# Side-chain preferences of a minibinder against a phosphotransferase IIB subunit

The surface covered by the binder was a patch of loops and neighboring helices, mixing polar side chains and exposed backbone with methionines and tyrosines. It belongs to the lactose/cellobiose-specific IIB subunit of a phosphotransferase system from Halanaerobiales. The structures were modeled, so every effect on binding described here is a prediction and not a measurement.

Target sequence: MKILLVCNAGMSTSLLVEKMKEAAENRELDILINAVSCGKFEDSFEEYDVVLLGPQIKYKEKSMRKIAEAKGTALDVVDSAAYGMVDGEKALDQAIQLVKQ

Starting binder, a helical minibinder of 92 residues: SRELRRLRRRIKRFIYRVIDLLERGEAEAVVRRFRSRVREFDRIQERIEDERVQSLAADAMDLLYAAKQYDRMSDRERRRLLRQFRRKADRN

Predicted complex (target, then binder):
């Protein structure tokens, strides 16, 4: 499974990605996790099974969802509490659940 | 418009203030108002359909999220964070 995080570019997203990678490793899951800025979203998302948006770019959700869903890619906004706590386990669960839908 | 320029200046002033507080070791003051500030910028993004305002509000929220982890960062990471946000604010 391949997860793409999209952010406004900053250290807070890098921290969450590292925690998500640790969670996947601890569960022994074969999950690829990468992050890109908003400007790279359109060129990147098709390589991934699911897209998670940082809550600080939630205002872009509708436009990005339209683009992703046209290609069958699931998209959601990271739960803001999980993002603020840098909760890699919860963010990973959110992505897995979205793919199962 | 003049109103959008004032709003951008207000958001930039907030970013600079948070940077100053973090440099003085007052991350707790920033985190204490974390939820209300994130909510404020979220409302700005919702109500204001201007890309520059929305991007600055995203920067402010990104800085607030990073501030929650600031005391766990190394000195090098702290300096990099503050330099990055100062540059972003200066550009807008």
């Amino acid at each position: 499974m391949k997860i793409l995080l999209v952010c406004n570019a900053g250290m807070s997203t890098s921290l969450l990605v590292e925690k998500m990678k640790e969670a996947a490793e601890n569960r022994e899951l074969d999950i690829l996790i990468n992050a890109v800025s908003c400007g790279k979203f359109e060129d990147s998302f098709e390589e991934y099974d699911v897209v998670l948006l940082g809550p600080q770019i939630k205002y872009k959700e509708k436009s990005m969802r339209k683009i992703a869903e046209a290609k069958g890619t699931a998209l959601d906004v990271v739960d803001s509490a999980a993002y603020g706590m840098v909760d890699g386990e919860k963010a990973l669960d959110q992505a897995i659940q979205l793919v199962k839908q | 418009s003049r109103e959008l320029r004032r709003l951008r200046r207000r958001i930039k002033r907030f970013i600079y203030r948070v940077i100053d507080l973090l440099e003085r070791g007052e991350a707790e003051a920033v985190v204490r108002r974390f939820r209300s500030r994130v909510r404020e910028f979220d409302r700005i993004q919702e109500r204001i359909e201007d890309e520059r305002v929305q991007s600055l509000a995203a920067d402010a929220m990104d800085l607030l999220y990073a501030a929650k982890q600031y005391d766990r960062m190394s000195d090098r990471e702290r300096r990099r964070l503050l330099r990055q946000f100062r540059r972003k604010a200066d550009r807008n």

The binder's third helix ran across the patch, from target Tyr59 past Asn8 and Gln56 to Gly84, flanked by the second and fourth helices. Each round mutated the parent sequence, the best design up to that point, and was compared with it. Residues belong to the binder unless labeled as the target's.

## The middle of the third helix

In round 1, Asp62Glu+Lys68Asp gave a poorer predicted binder. Glu62 kept the aspartate's hydrogen bond to target Ser12 and also reached target Ala9 and Gln56. Lys68 had hydrogen-bonded to the backbone of target Gly84, which the short, acidic Asp68 only grazed. That loss may have outweighed the new contacts, although neither mutation was tested alone.

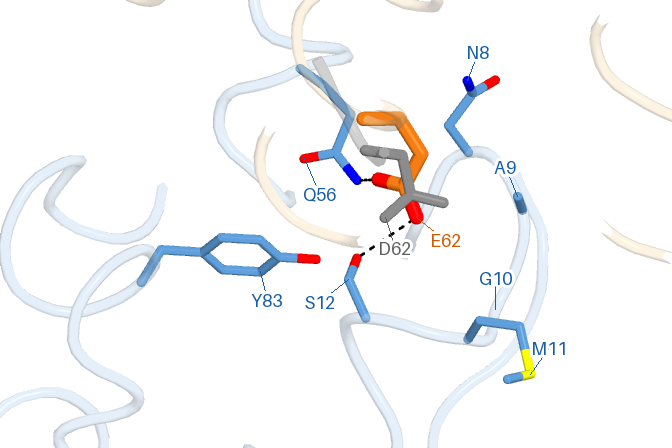
Asp62Glu near target Ala9, Ser12 and Gln56, with the old side chain in gray, the new one in orange and target residues in blue. Dashes in these pictures mark polar contacts in a single prediction; the discussion ignores those that don't recur across predictions.

Tyr65Phe+Arg80Glu, in round 2, was computed to be unfavorable. Phenylalanine lay against target Pro55, Tyr83 and Gly84 just as tyrosine had. Glu80 gave up the arginine's marginal contact with target Met11, and Gln69 lost touch with target Val86. These small changes did not reveal whether the missing hydroxyl or the charge reversal mattered more.

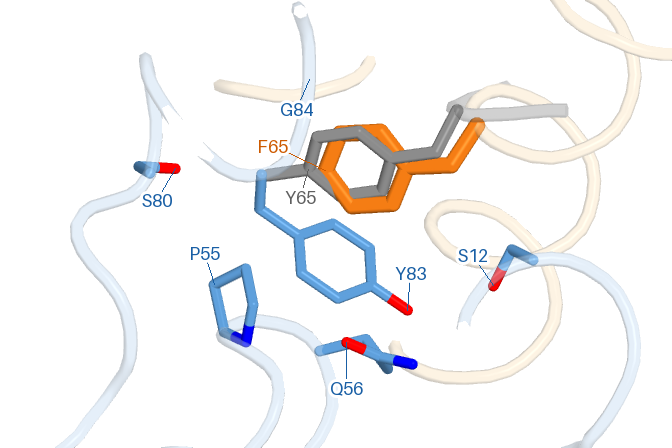
Tyr65Phe beside target Pro55, Tyr83 and Gly84.

Round 3 introduced Met61Ile alone, for a predicted loss. Both side chains rested against target Gln56, and Asp62 even gained a hydrogen bond to target Tyr83, so the contacts left the result unexplained.

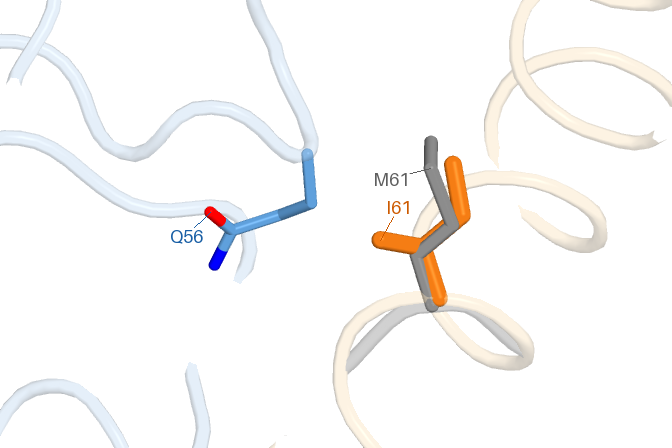
Met61Ile next to target Gln56.

The round 4 variant, Gln54Glu+Asp62Ser, was expected to be a much weaker binder. Gln54 had leaned on target Tyr59 and Asp62 had hydrogen-bonded to target Ser12, but the variant could not be placed reliably on the target. Serine may have been too short to stand in for aspartate, though the added charge at 54 could also have contributed.

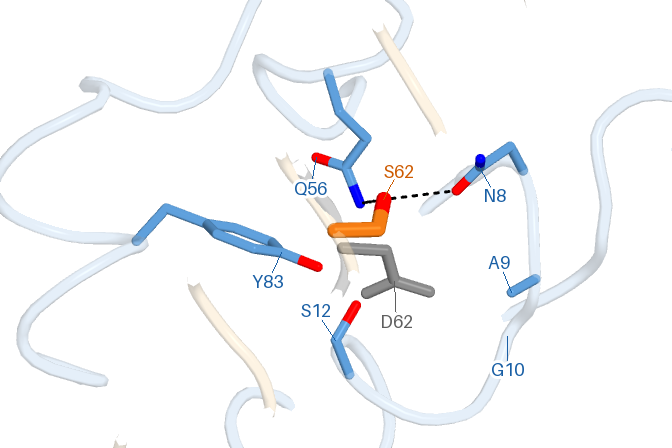
Asp62Ser with target Asn8, Ser12, Gln56 and Tyr83.

A large predicted loss followed Gln54Ser+Tyr65Glu in round 5. The binding mode was again uncertain. Glutamate put a charge where a ring had covered target Pro55, Tyr83 and Gly84, while serine offered less surface to target Tyr59. Either change could plausibly have loosened the helix.

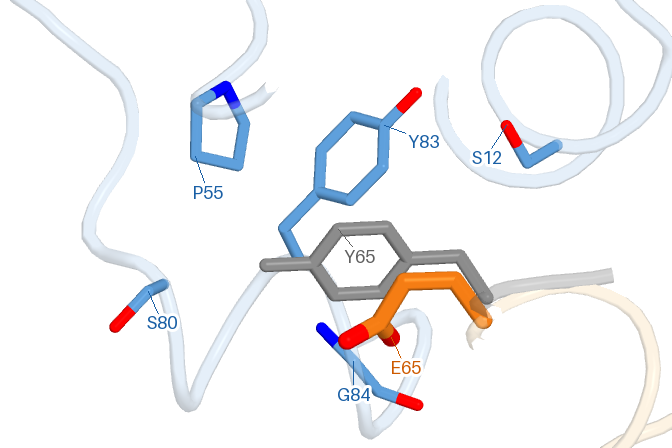
Tyr65Glu, overlaid on the parent's pose, near target Pro55, Tyr83 and Gly84.

## Around target Asn8 and Met11

Leu81Ala, in round 6, left predicted binding essentially unchanged. The fourth-helix leucine had lain against target Met11, which alanine scarcely reached. This hydrophobic contact apparently contributed little, and the starting design remained the parent sequence.

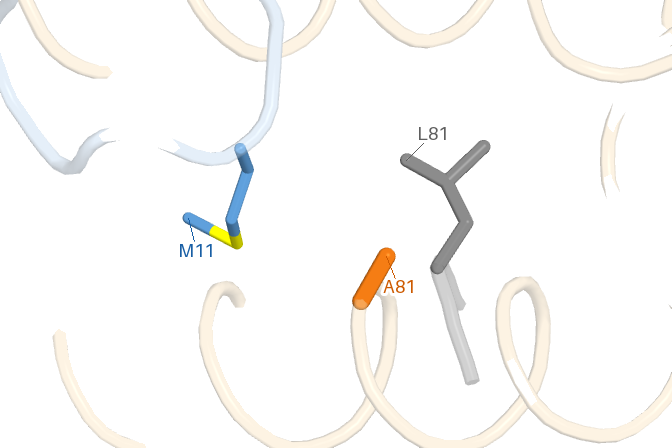
Leu81Ala opposite target Met11.

In round 7, Ala58Gln+Lys88Asn was computed to be strongly unfavorable. No dependable complex emerged. In the parent, Ala58 sat against target Asn8 and Lys88 hydrogen-bonded to that residue's backbone. Glutamine may have crowded the first contact, and asparagine may have fallen short of the second.

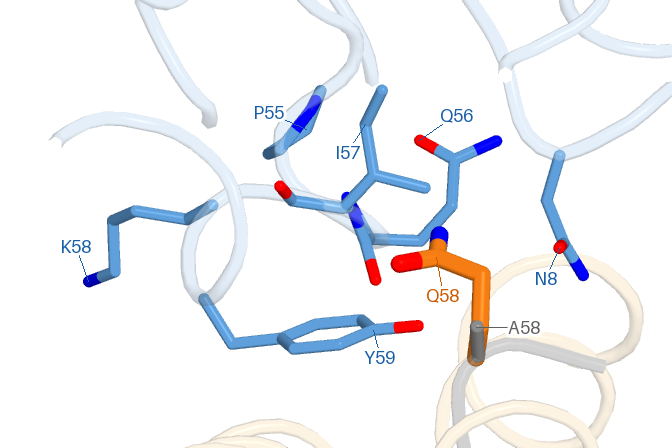
Ala58Gln, superposed on the parent's pose, among target Asn8, Gln56 and Tyr59.

Asp59Thr+Asp62Glu made a poorer predicted binder in round 8. Thr59 lost the aspartate's hydrogen bond to target Asn8, while Glu62 exchanged target Ser12 for bonds to target Asn8 and the Ala9 backbone. As in round 1, Gln45 gained a bond to the target Tyr59 backbone and Glu46 a salt bridge to target Lys58, yet the extra polar contacts brought no net benefit.

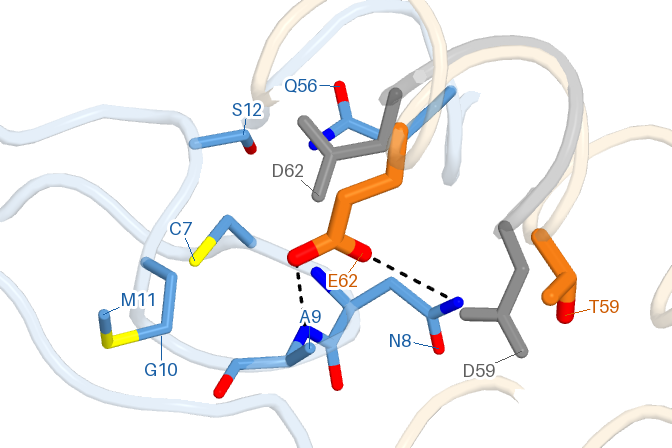
Asp62Glu and Asp59Thr by target Asn8, Ala9 and Ser12.

## The two ends of the third helix

Round 9 combined Met61Ile+Lys68Leu and produced a predicted gain. Ile61 kept the contact with target Gln56, and Leu68 replaced the lysine's backbone hydrogen bond with nonpolar contact against target Gly84, while Gln69 left target Leu15. Since Met61Ile alone had been unfavorable, the comparison pointed to Leu68, at least alongside Ile61. Glycine leaves its backbone exposed, and leucine probably covered it well without bringing a charge into the interface. Both mutations entered the parent sequence.

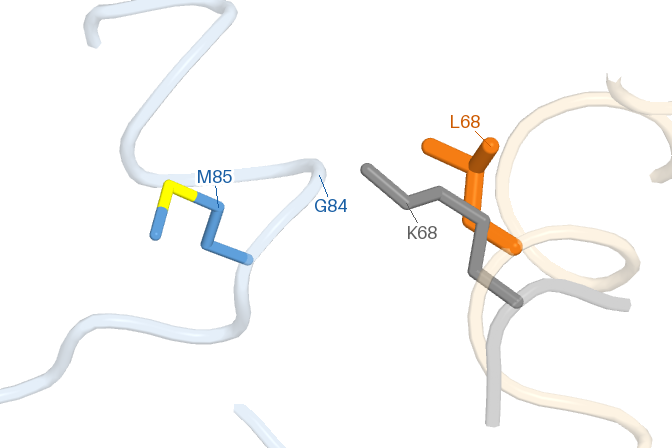
Lys68Leu beside target Gly84 and Met85.

With Gln54Lys+Leu68Val, round 10 yielded a far poorer predicted binder. Lys54 still lay against target Tyr59, but the shorter Val68 only brushed target Gly84, and Asp42 lost its salt bridge to target Lys58. Lost reach at 68 was a plausible cause, as was a new positive charge near target Lys58 and Lys60.

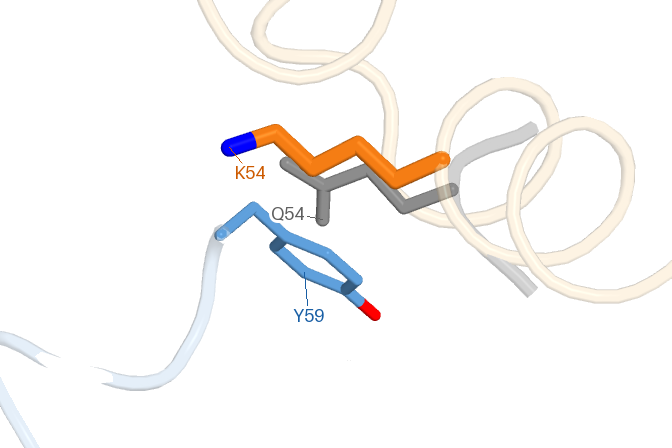
Gln54Lys next to target Tyr59.

Glu51Arg+Gln54Glu was computed to be unfavorable in round 11. Glu54 preserved the contact with target Tyr59. Glu51, salt-bridged to target Lys60 in the starting design, only skimmed it in this parent, and Arg51 made no lasting contact. Arginine may have been repelled by that lysine, but its effect could not be separated from that of Glu54.

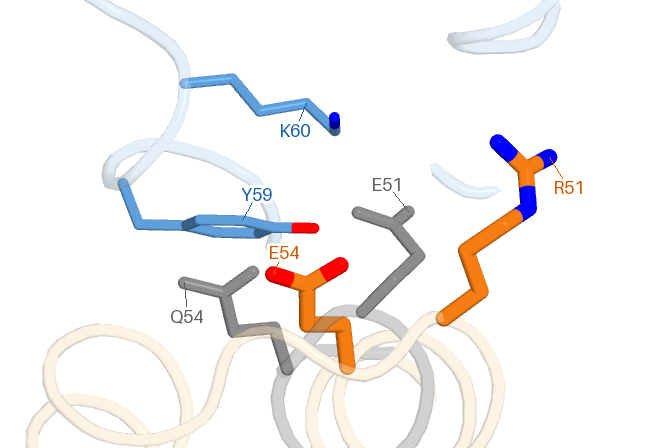
Gln54Glu and Glu51Arg with target Tyr59 and Lys60.

## The space between target Asn8 and Gln56

Round 12 tested Ala58Leu+Asp59Glu, which was expected to be a much weaker binder. Ala58 had fitted against target Asn8 and Gln56, with Asp59 hydrogen-bonding to the same asparagine. With both side chains enlarged, the binder had no trustworthy placement, consistent with a shortage of room.

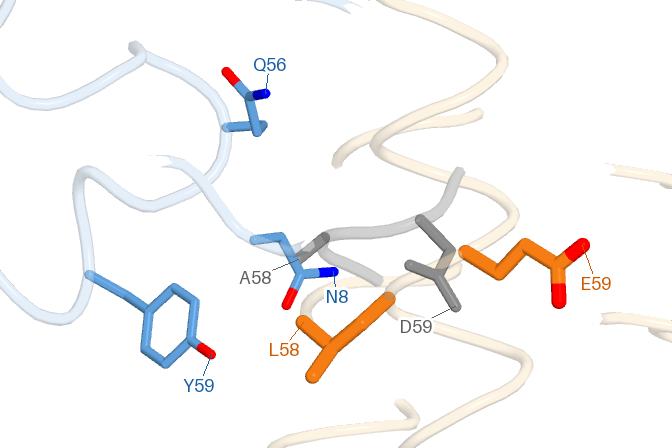
Ala58Leu and Asp59Glu near target Asn8, Gln56 and Tyr59.

Ala58Leu+Leu81Arg, in round 13, brought a large predicted loss. Leu58 retained the alanine's partners and added target Ile57, and Arg81 kept contact with target Met11 while gaining a bond to its backbone. However, Gln54 parted from target Tyr59, as though leucine had pushed the helix aside. Every enlargement of Ala58 had fared badly, which suggested a size limit, though each came with a second mutation.

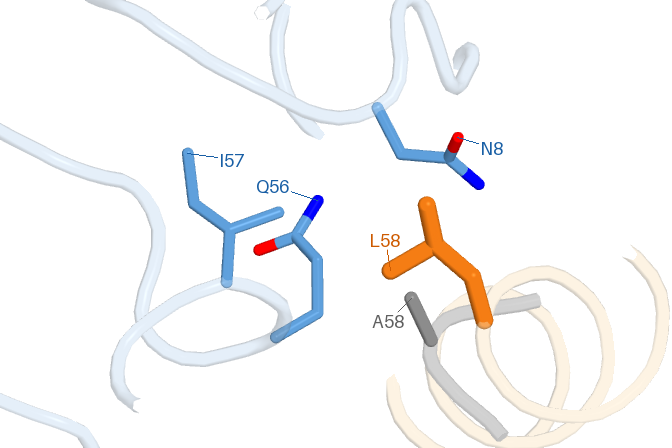
Ala58Leu among target Asn8, Gln56 and Ile57.

## The flanks of the interface

In round 14, Asp42Tyr+Arg91Ala gave a better predicted binder. On the second helix, Tyr42 traded the aspartate's salt bridge with target Lys58 for nonpolar contact with that lysine and a hydrogen bond to the target Pro55 backbone. A tyrosine ring can shelter a lysine's aliphatic stem while its hydroxyl reaches a carbonyl, which may be worth more than an exposed ion pair. Ser55 also gained a bond to target Asn8, and Gln69 met target Met85. Neither residue at 91 engaged the target, and both mutations were carried forward.

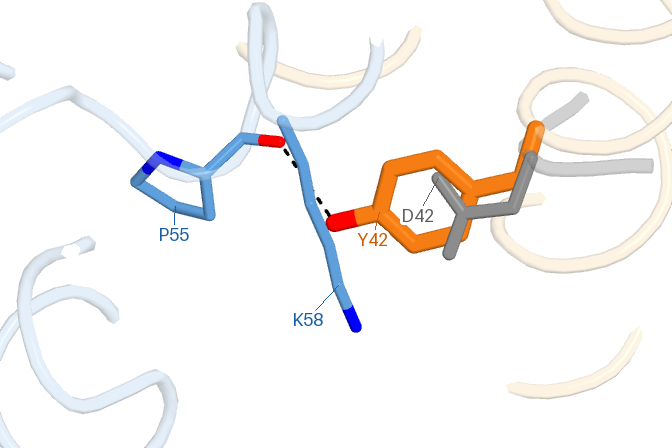
Asp42Tyr beside target Pro55 and Lys58.

Round 15 restored the arginine with Ala91Arg, and predicted binding stayed about level. Position 91 again had no stable contact with the target, so the preceding gain could be assigned to Tyr42. The parent sequence kept Ala91.

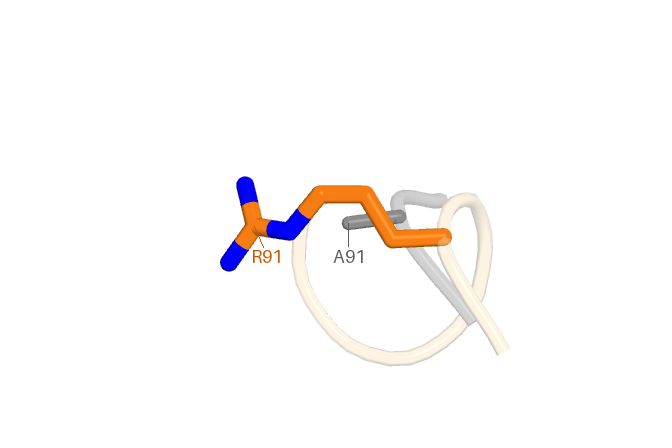
Ala91Arg, with no target residue near enough to be drawn.

Gln69His was computed to be favorable in round 16. Histidine preserved the glutamine's hydrogen bond to the target Gly84 backbone and its contact with target Val86, but dropped target Met85. The contacts alone did not explain the gain, although a rigid ring might hold the same bond with less loss of flexibility. His69 joined the parent sequence.

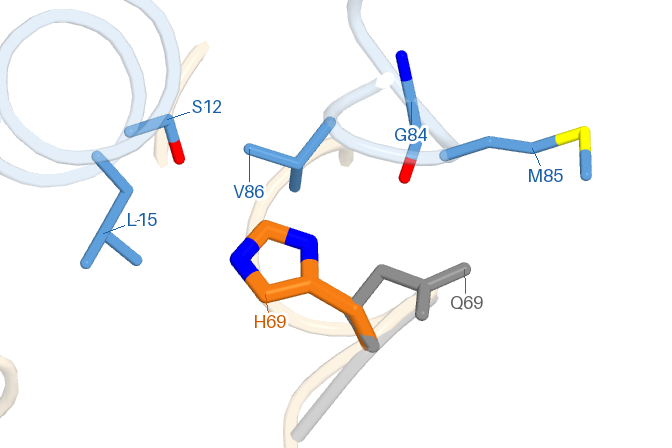
Gln69His near target Gly84, Met85 and Val86.

The round 17 variant, Asp59Thr+Leu81Ala, was expected to be a weaker binder. Thr59 kept a hydrogen bond to target Asn8, and Ala81 sat against target Met11, which Leu81 had only grazed in this parent. Elsewhere, Lys88 met target Ala9, but Leu68 lost target Gly84. Because Leu81Ala had been neutral in an earlier background, threonine was the likelier cause.

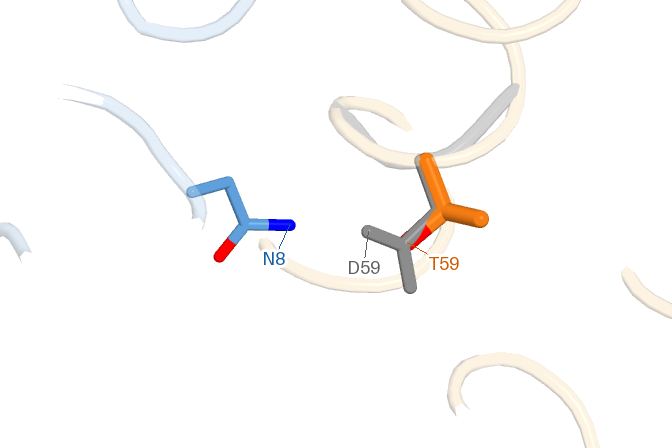
Asp59Thr next to target Asn8.

## What the predictions favor on this surface

The best design came from round 16 and carried Asp42Tyr+Met61Ile+Lys68Leu+Gln69His+Arg91Ala. It was a far better predicted binder than the starting design, and its interface was modeled with confidence.

Final binder: SRELRRLRRRIKRFIYRVIDLLERGEAEAVVRRFRSRVREFYRIQERIEDERVQSLAADAIDLLYAALHYDRMSDRERRRLLRQFRRKADAN

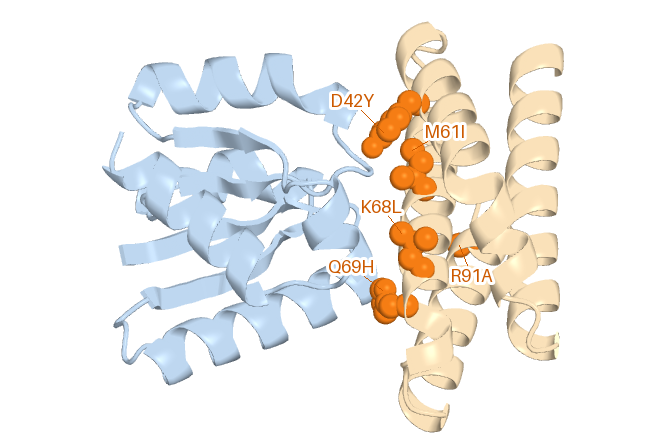
The final complex, with the target in pale blue, the binder in pale orange and the side chains that differ from the start as orange spheres.

The best-supported preferences lay at the edges of the patch. The predictions favored tyrosine at 42 against target Pro55 and Lys58, leucine at 68 over target Gly84, and histidine at 69 bonding to that glycine's backbone.

In the center, they favored keeping a small Ala58 against target Asn8 and Gln56, with Ser55 and Asp59 bonding to that asparagine, Asp62 near target Gln56 and Tyr83, and Tyr65 covering target Pro55, Ser80, Tyr83 and Gly84. Neutral Gln54 and the untested Gln45 lay against target Tyr59. Evidence for this central set was less direct, since it came from paired mutations or contacts alone. Ile61 was retained without any demonstrated benefit of its own, and positions 81 and 91 tolerated alanine.

The modeled losses argued against bulk at 58, a charge at 54 or 65, shorter side chains at 68, and replacing either Asp59 or Asp62. Additional contacts repeatedly accompanied poorer predicted binders, so the fit of each side chain appeared to matter more than how many target residues it touched.